Student: The target is bacterial Endonuclease V: MITKASIPDICWPQNAREAIAIQEKLRGEVRIYDDFAKIEYIAGIDCSYDIKNNLSFAVIVIMKMDELTPIDIVRAELPTHFPYVPGLLSFREIPVILAAFNQLQVKPDLLMVDGHGIAHPRRLGIAAHLGVLLDIPSIGVAKSKLTGQYREPNLTKGSRNELTDKGIKIGTVLRPKDKVKPLFISPGHRIGQEKAVDLVFQCLTKYRLPEPTRIADKISKIKPVAKVL

The starting binder is a nanobody: QVKLQESGGGLVQPGESLTLSCAVSVRLSTIDLVGWYRQAPGKQREMVASIFKNGLTVYLDSVKGRFTVSRDNTKNTVKLQMNSLKPEDTAIYYCNADYIDEDDGDEYWGQGTQVTVSS

Modelled complex:
């Protein structure tokens, strides 16, 4: 296990009020401009839950950027210690993500997280939160909108429109594949809006999700017994 | 559509071995990720072992060193060699394949094969 990040003792919030206070404090450390060298290894990050057993799971997939090939995959599981509250998802997910992160043999140059970056009520979605904690450039790639307004992009792959909140661009709504639901892309930390979208687009193949988060999503999923009807 | 058919399950004693096989109805070489999940009574289905087209494998921690996943693109089969079986390995085992040309959520699953390790 190789990690350069020294994770300080983290005082996890006990309720939503404390969690929001942490978000308001940390949002001032987020940097939305390109601040990185070469992106050689990208981490795709996704979480899943076993609600009945109160367990959270994280998967991190390390991919070589130039080939979009996985070179390492790590998993972790922890009891879930924070309730589900919209806008506070990172407090459920980050502990188990950090447990997985500590298993990595290769430090990623960029995090691509299933969830939001600054496209969040307090501009601290999970990608931004995690990026600040680890001090690694990060991008949020979400399947649905959390906040803000947009016009539906055209149905052709690559079509895009701004995601705005109170007149400020907070992300990009991207058509990742012809005629499928769009993705909601926002920078998390140490990356600007345009570069974040470019990197996500470079990671698209024939699927809706970019390869790093698509593979993490596939490995992380816990499914109920095959549906009947 | 992709069809997956598991075989090889059964009743065994602790410490014994089984080999599960999954027949895939499309060219396995076109599937990026394939593997095995299991579900014990009252529990959620969990990933046991997966194998990528490039040969990279991922295992559930509790089966590492005991289970081996492999793919044979010539025979269009995925196998799970299960050694040193324990009662906690008792579950229905499902073959799963990556969603080729799919939107964000559809997966291909087999019907499952029961593995029972007596206590």
């Amino acid at each position: 296990m190789i990690t350069k990040a020294s994770i300080p003792d983290i005082c996890w919030p006990q309720n939503a009020r404390e969690a929001i206070a942490i978000q308001e404090k940390l949002r001032g450390e987020v940097r939305i401009y390109d601040d990185f060298a070469k992106i050689e290894y990208i981490a795709g990050i996704d979480c899943s839950y076993d609600i009945k057993n109160n367990l959270s799971f994280a998967v991190i997939v390390i991919m070589k950027m130039d080939e979009l090939t996985p070179i390492d995959i790590v998993r972790a599981e922890l009891p879930t210690h924070f309730p589900y509250v919209p806008g506070l998802l990172s407090f459920r997910e980050i502990p188990v993500i950090l447990a997985a992160f500590n298993q990595l043999q290769v430090k990623p140059d960029l995090l691509m997280v299933d969830g939001h970056g600054i496209a969040h009520p307090r501009r601290l979605g999970i990608a931004a939160h995690l990026g600040v904690l680890l001090d690694i450039p990060s991008i949020g790639v979400a399947k649905s909108k959390l906040t803000g307004q947009y016009r539906e992009p055209n149905l052709t792959k690559g079509s895009r429109n701004e995601l705005t909140d109170k007149g400020i661009k907070i992300g990009t709504v991207l058509r990742p594949k012809d005629k499928v639901k769009p993705l909601f892309i926002s920078p998390g930390h140490r990356i600007g809006q345009e570069k974040a979208v470019d990197l996500v687009f470079q990671c698209l193949t024939k699927y809706r999700l970019p390869e790093p988060t698509r593979i993490a999503d596939k490995i992380s999923k816990i499914k109920p017994v095959a549906k009947v009807l | 559509q992709v069809k997956l058919q598991e075989s090889g399950g059964g009743l065994v004693q602790p410490g014994e071995s089984l080999t599960l096989s999954c027949a895939v109805s499309v060219r396995l070489s076109t599937i990026d990720l394939v593997g095995w999940y299991r579900q014990a009574p009252g529990k959620q289905r969990e990933m046991v072992a997966s194998i990528f087209k490039n040969g990279l494998t991922v295992y559930l921690d509790s089966v590492k060193g005991r289970f081996t996943v492999s793919r044979d693109n010539t025979k269009n089969t995925v196998k799970l060699q299960m050694n040193s079986l324990k009662p906690e390995d008792t579950a229905i085992y499902y073959c799963n394949a990556d969603y080729i040309d799919e939107d964000d959520g559809d997966e291909y699953w087999g019907q499952g094969t029961q593995v029972t390790v007596s206590s």

Where do they meet?

Tutor: Numbering each chain sequentially, the nanobody's CDR2 covers a strand around target Pro70 and Ile73. Its CDR1 and CDR3 face a helix bearing Arg214 and Lys218, with CDR3 also reaching the loop around Tyr207, while its framework lies near target Ile222 to Val225. Every structure and every effect on binding here is computed, not measured.

Student: What does Asp104Gly in CDR3 do?

Tutor: Predicted binding is stronger, and this candidate becomes the current lead. Asp104 gives up a salt bridge to target Arg208, and glycine only grazes Lys206. However, the pose shifts: binder Asp98 gains a salt bridge to Lys218, and binder Ile100 settles against Lys206 and Tyr207. A more flexible loop may permit that fit.

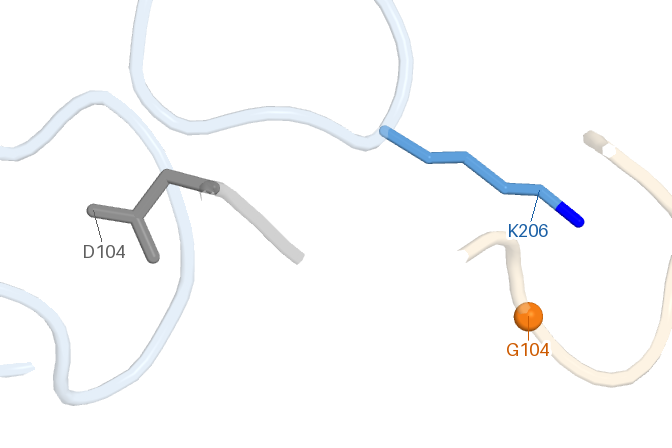
Asp104Gly near target Lys206, with the old binder laid onto the new pose, the old side chain gray, the new residue orange and the target blue. The close-ups each come from a single predicted structure, whose polar contacts are dashed; the text follows the consensus of the predictions, so the two can differ.

Student: And Leu56Tyr, in CDR2?

Tutor: It is expected to reduce affinity sharply. Like leucine, tyrosine lies along target Pro70 to Ile73, and it adds a hydrogen bond to the Ile73 backbone. Binder Asp61 also gains a salt bridge to Arg75. These contacts don't explain the loss, though the ring may suit the strand poorly.

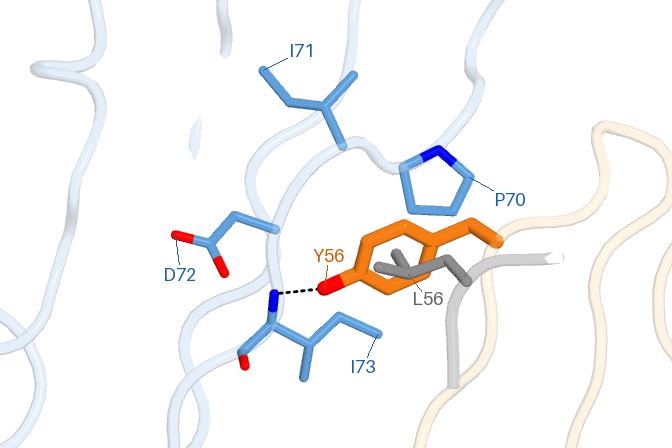
Leu56Tyr beside target Pro70, Ile71, Asp72 and Ile73.

Student: How about Asp98Glu, in CDR3?

Tutor: Predicted binding is much weaker. Aspartate forms salt bridges with both Arg214 and Lys218 on the target helix. Glutamate still touches Lys218 but pairs only with Arg214. Its extra methylene probably puts the charge out of position to serve both.

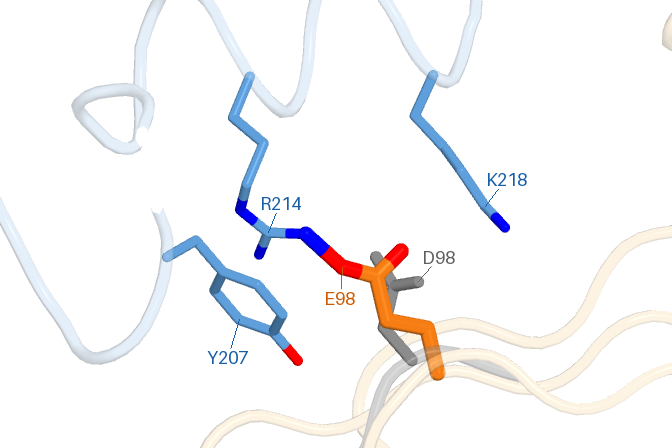
Asp98Glu with target Tyr207, Arg214 and Lys218.

Student: What about Asp103Gln, further along that loop?

Tutor: Predicted binding is essentially unchanged, so the lead stays. Neither residue makes lasting contact with the target, which may be why removing the charge matters so little.

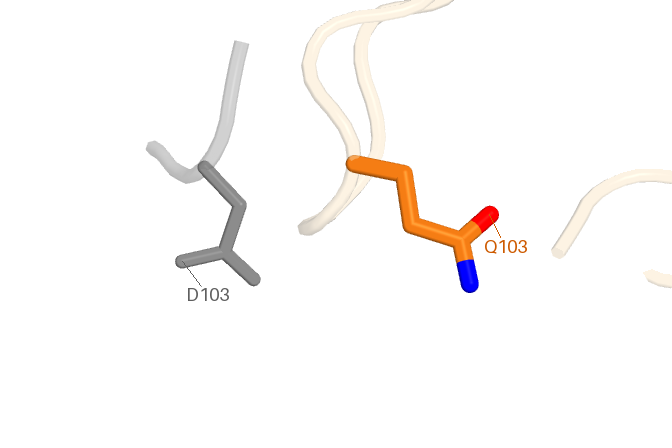
Asp103Gln, with the old binder laid onto the new pose and no target residue close enough to draw.

Student: What happens with Asp106Gly, also in CDR3?

Tutor: This mutation is expected to enhance affinity, and it joins Gly104 in the current lead. Aspartate only brushes target Tyr207, whereas glycine hydrogen-bonds to it through the backbone. Neighbouring binder Gly105 gains a backbone-to-backbone hydrogen bond with Lys206. Shedding the side chain seems to let the two loops draw together.

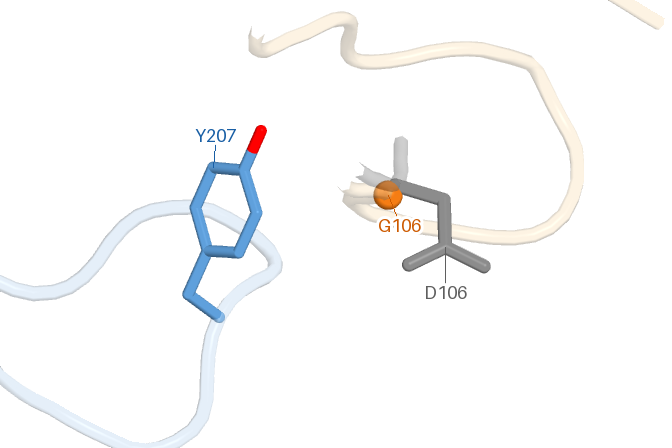
Asp106Gly beside target Tyr207.

Student: And Glu107Trp, next door?

Tutor: Here predicted binding is far weaker. Glutamate forms a salt bridge with target Lys218, while tryptophan merely rests against Lys218 and Lys223. Binder Asp98 loses its own bridge to Lys218, and binder Tyr99 its backbone hydrogen bond to Tyr207. Nonpolar contact appears a poor substitute for acidic partners around this lysine.

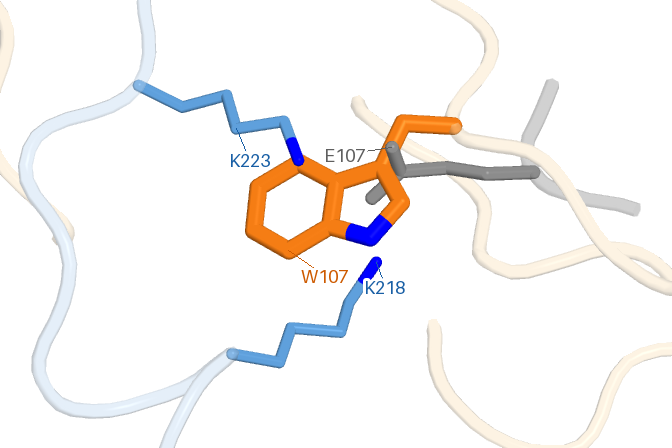
Glu107Trp with target Lys218 and Lys223.

Student: Suppose Asn54Pro in CDR2 comes together with Ile100Val in CDR3?

Tutor: The pair is expected to reduce affinity greatly. Asn54 hydrogen-bonds to the backbone of target Pro70, and proline, which has no donor, makes no steady contact. Val100 touches Lys206 and Tyr207 as isoleucine does, but binder Gly105 loses its bond to Lys206. Neither mutation can be blamed alone.

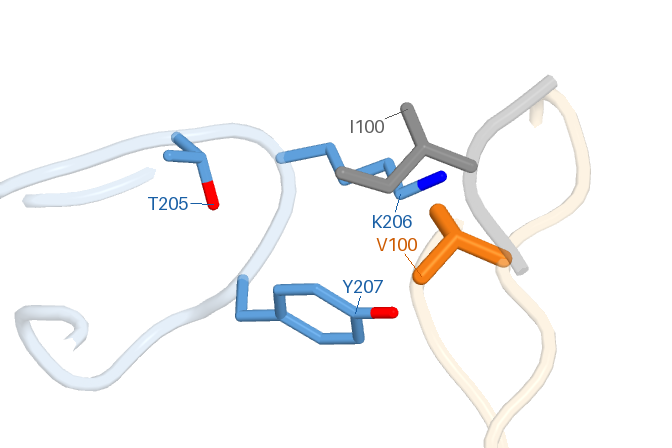
Ile100Val with target Thr205, Lys206 and Tyr207.

Student: How does Asp101Val in CDR3 fare?

Tutor: Predicted binding is weaker. Either residue hydrogen-bonds through its backbone to target Lys206, but with valine, binder Gly105 and Gly106 lose their bonds to Lys206 and Tyr207. The branched side chain may change the loop's shape, at a cost that a new contact between binder Arg45 and target Val225 doesn't repay.

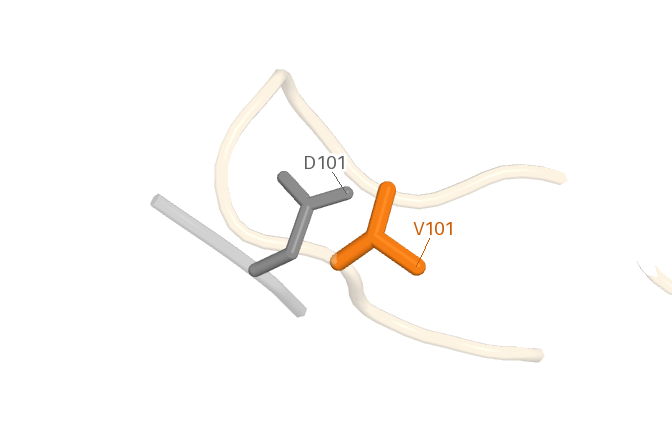
Asp101Val, with no target residue close enough to draw.

Student: What does Asp98Phe do?

Tutor: It is expected to reduce affinity severely. The candidate has no reliable docked arrangement, so its contacts can't be described. Phenylalanine cannot reproduce aspartate's salt bridges to target Arg214 and Lys218. Taken with the glutamate result, this suggests that both charge and length matter here.

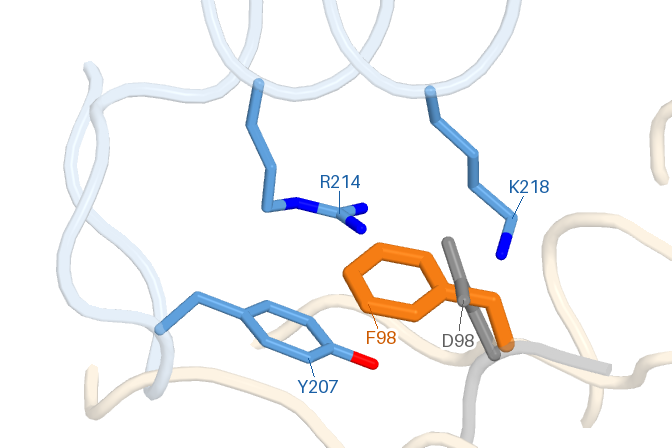
Asp98Phe, laid onto the earlier design's pose, with target Tyr207, Arg214 and Lys218.

Student: And Gly105Asp, in CDR3?

Tutor: Predicted binding comes out weaker. Aspartate gains a salt bridge to target Lys177, but glycine's backbone bond to Lys206 goes, as do the bonds from binder Tyr99 and Gly106 to Tyr207. The new charge pair apparently cannot make up for that backbone network.

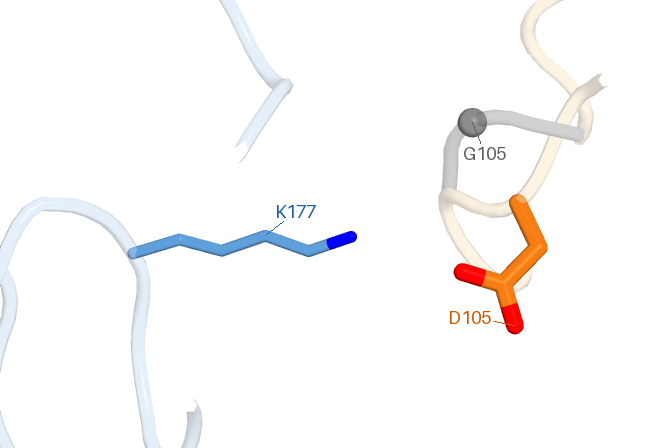
Gly105Asp with target Lys177, the old binder laid onto the new pose.

Student: What about Leu56His combined with Gly105Met?

Tutor: Together they make predicted binding much weaker, and the binder's placement is too uncertain to read contacts from. The mutations replace the leucine lying along target Pro70 to Ile73 and the glycine bonded to Lys206. Either or both could be responsible.

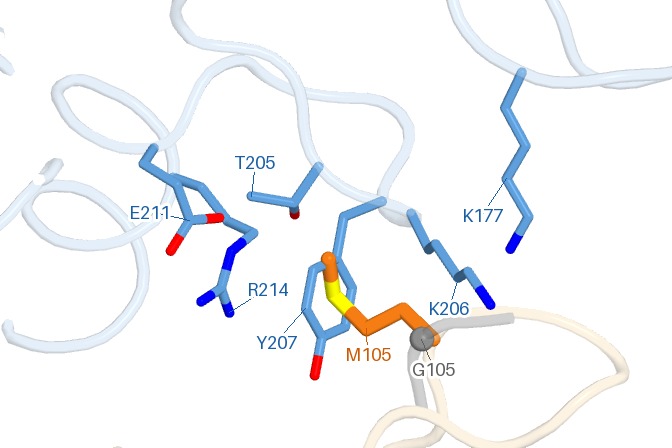
Gly105Met, laid onto the earlier design's pose, with target Lys177, Thr205, Lys206, Tyr207, Glu211 and Arg214.

Student: And Gly105Ile alone?

Tutor: A large reduction in affinity is expected. Isoleucine leans on target Tyr207 in place of glycine's bond to Lys206, and the pose shifts. Binder Tyr37 and Tyr99 lose hydrogen bonds to Lys218 and Tyr207, respectively. Every replacement at 105 fares worse, suggesting that the close backbone approach depends on glycine.

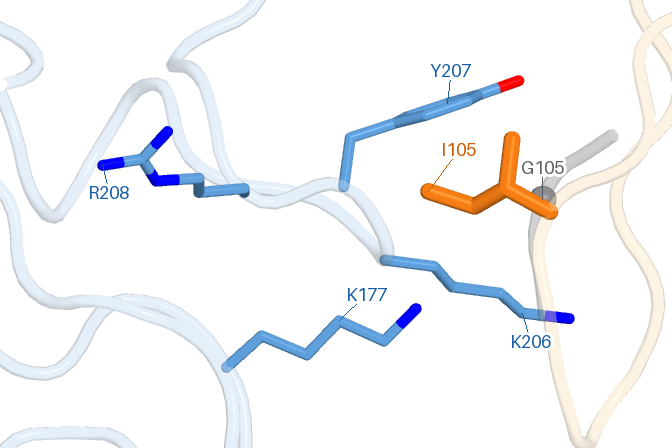
Gly105Ile with target Lys177, Lys206, Tyr207 and Arg208, the old binder laid onto the new pose.

Student: What of Leu28Val in CDR1 with Ile100Gln in CDR3?

Tutor: Predicted binding is stronger, and both mutations enter the current lead. Position 28 has no steady target contact either way. Glutamine keeps isoleucine's contact with target Lys206 and Tyr207, while its amide allows hydrogen bonds to Thr205 and the Lys206 backbone. Binder Asp32 gains a bond to Tyr207 and Gly105 one to Lys177, though Gly106 loses its bond to Tyr207. Gln100 is the likelier contributor, but no candidate separates the two.

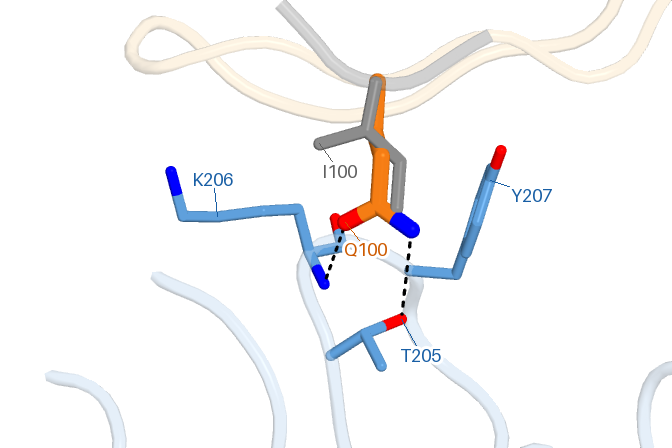
Ile100Gln with target Thr205, Lys206 and Tyr207.

Student: How does Asn54Leu in CDR2 turn out?

Tutor: It is expected to reduce affinity substantially. Leucine touches target Thr69 but cannot make asparagine's hydrogen bond to the Pro70 backbone. Further away, binder Gln44 leaves Ile222 and Gly105 loses its bond to Lys206. The proline candidate also lacks the Pro70 bond, so it may help anchor CDR2.

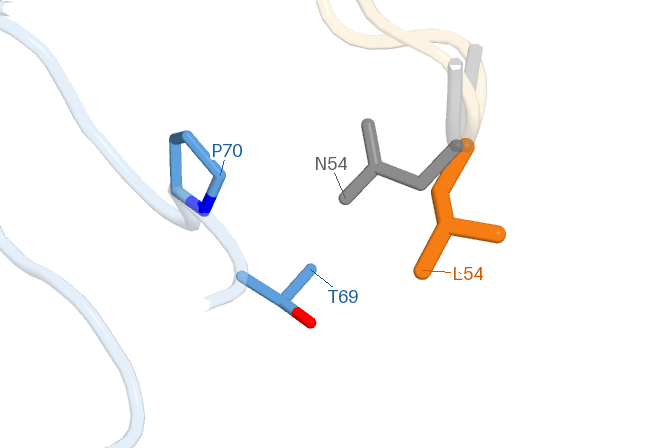
Asn54Leu with target Thr69 and Pro70.

Student: And Asn96Ile, at the base of CDR3?

Tutor: Predicted binding is weaker. Asparagine hydrogen-bonds to target Lys218, while isoleucine finds no lasting partner, and binder Asp32 loses its bond to Tyr207. The lysine's charged tip presumably prefers a polar neighbour.

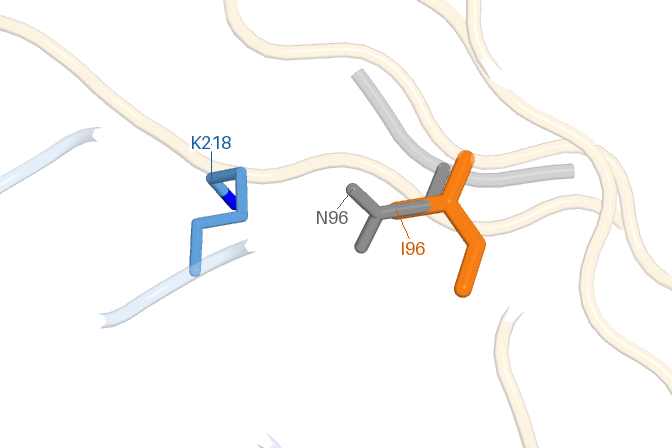
Asn96Ile with target Lys218.

Student: What does Asp103Tyr do?

Tutor: Expected affinity stays about the same, and the lead is kept. Like aspartate and glutamine, tyrosine makes no steady target contact here, so the position seems tolerant.

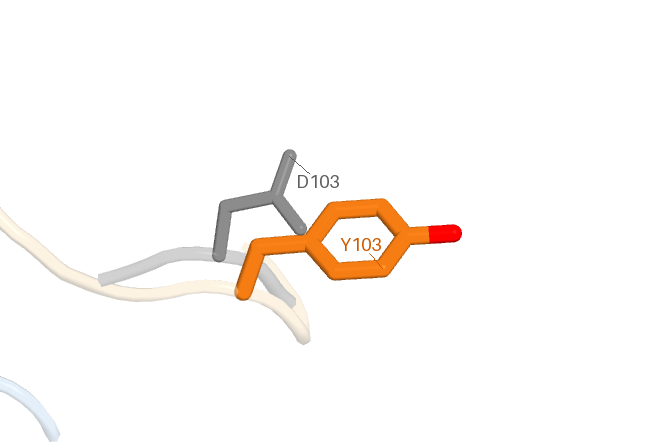
Asp103Tyr, with no target residue close enough to draw.

Student: Which design is best overall?

Tutor: The one carrying Leu28Val, Ile100Gln, Asp104Gly and Asp106Gly. Its interface is confidently modelled, and its predicted binding is much stronger than the starting nanobody's. Its sequence is: QVKLQESGGGLVQPGESLTLSCAVSVRVSTIDLVGWYRQAPGKQREMVASIFKNGLTVYLDSVKGRFTVSRDNTKNTVKLQMNSLKPEDTAIYYCNADYQDEDGGGEYWGQGTQVTVSS

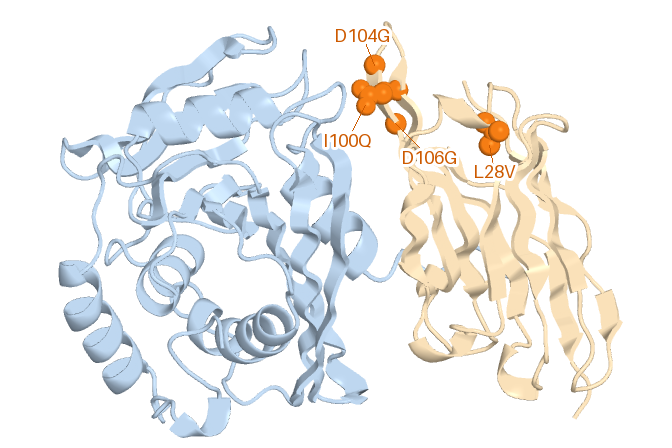
The whole final complex, with the target pale blue, the binder pale orange and the side chains that differ from the start as orange spheres.

Student: So what does this target want from a binder?

Tutor: At the target's basic helix, the predictions favor a short acid, Asp98, bridging Arg214 and Lys218, with acidic Glu107 and polar Asn96 also meeting Lys218. Along the target's Thr205 to Tyr207 loop, they favor close backbone contact, with glycines at binder 104 to 106, Asp101 retained, and probably a hydrogen-bonding glutamine at 100. On the target strand, they favor Asn54 as a donor to the Pro70 backbone and aliphatic Leu56 beside it, while binder Phe52 and Val58 cover Ile73. Binder position 103 accepts varied side chains.

They disfavor lengthening Asp98, swapping those polar anchors for hydrophobic residues, placing tyrosine at 56 or adding a side chain at 105. An extra salt bridge or hydrogen bond does not by itself improve predicted binding, especially when the surrounding contacts suffer.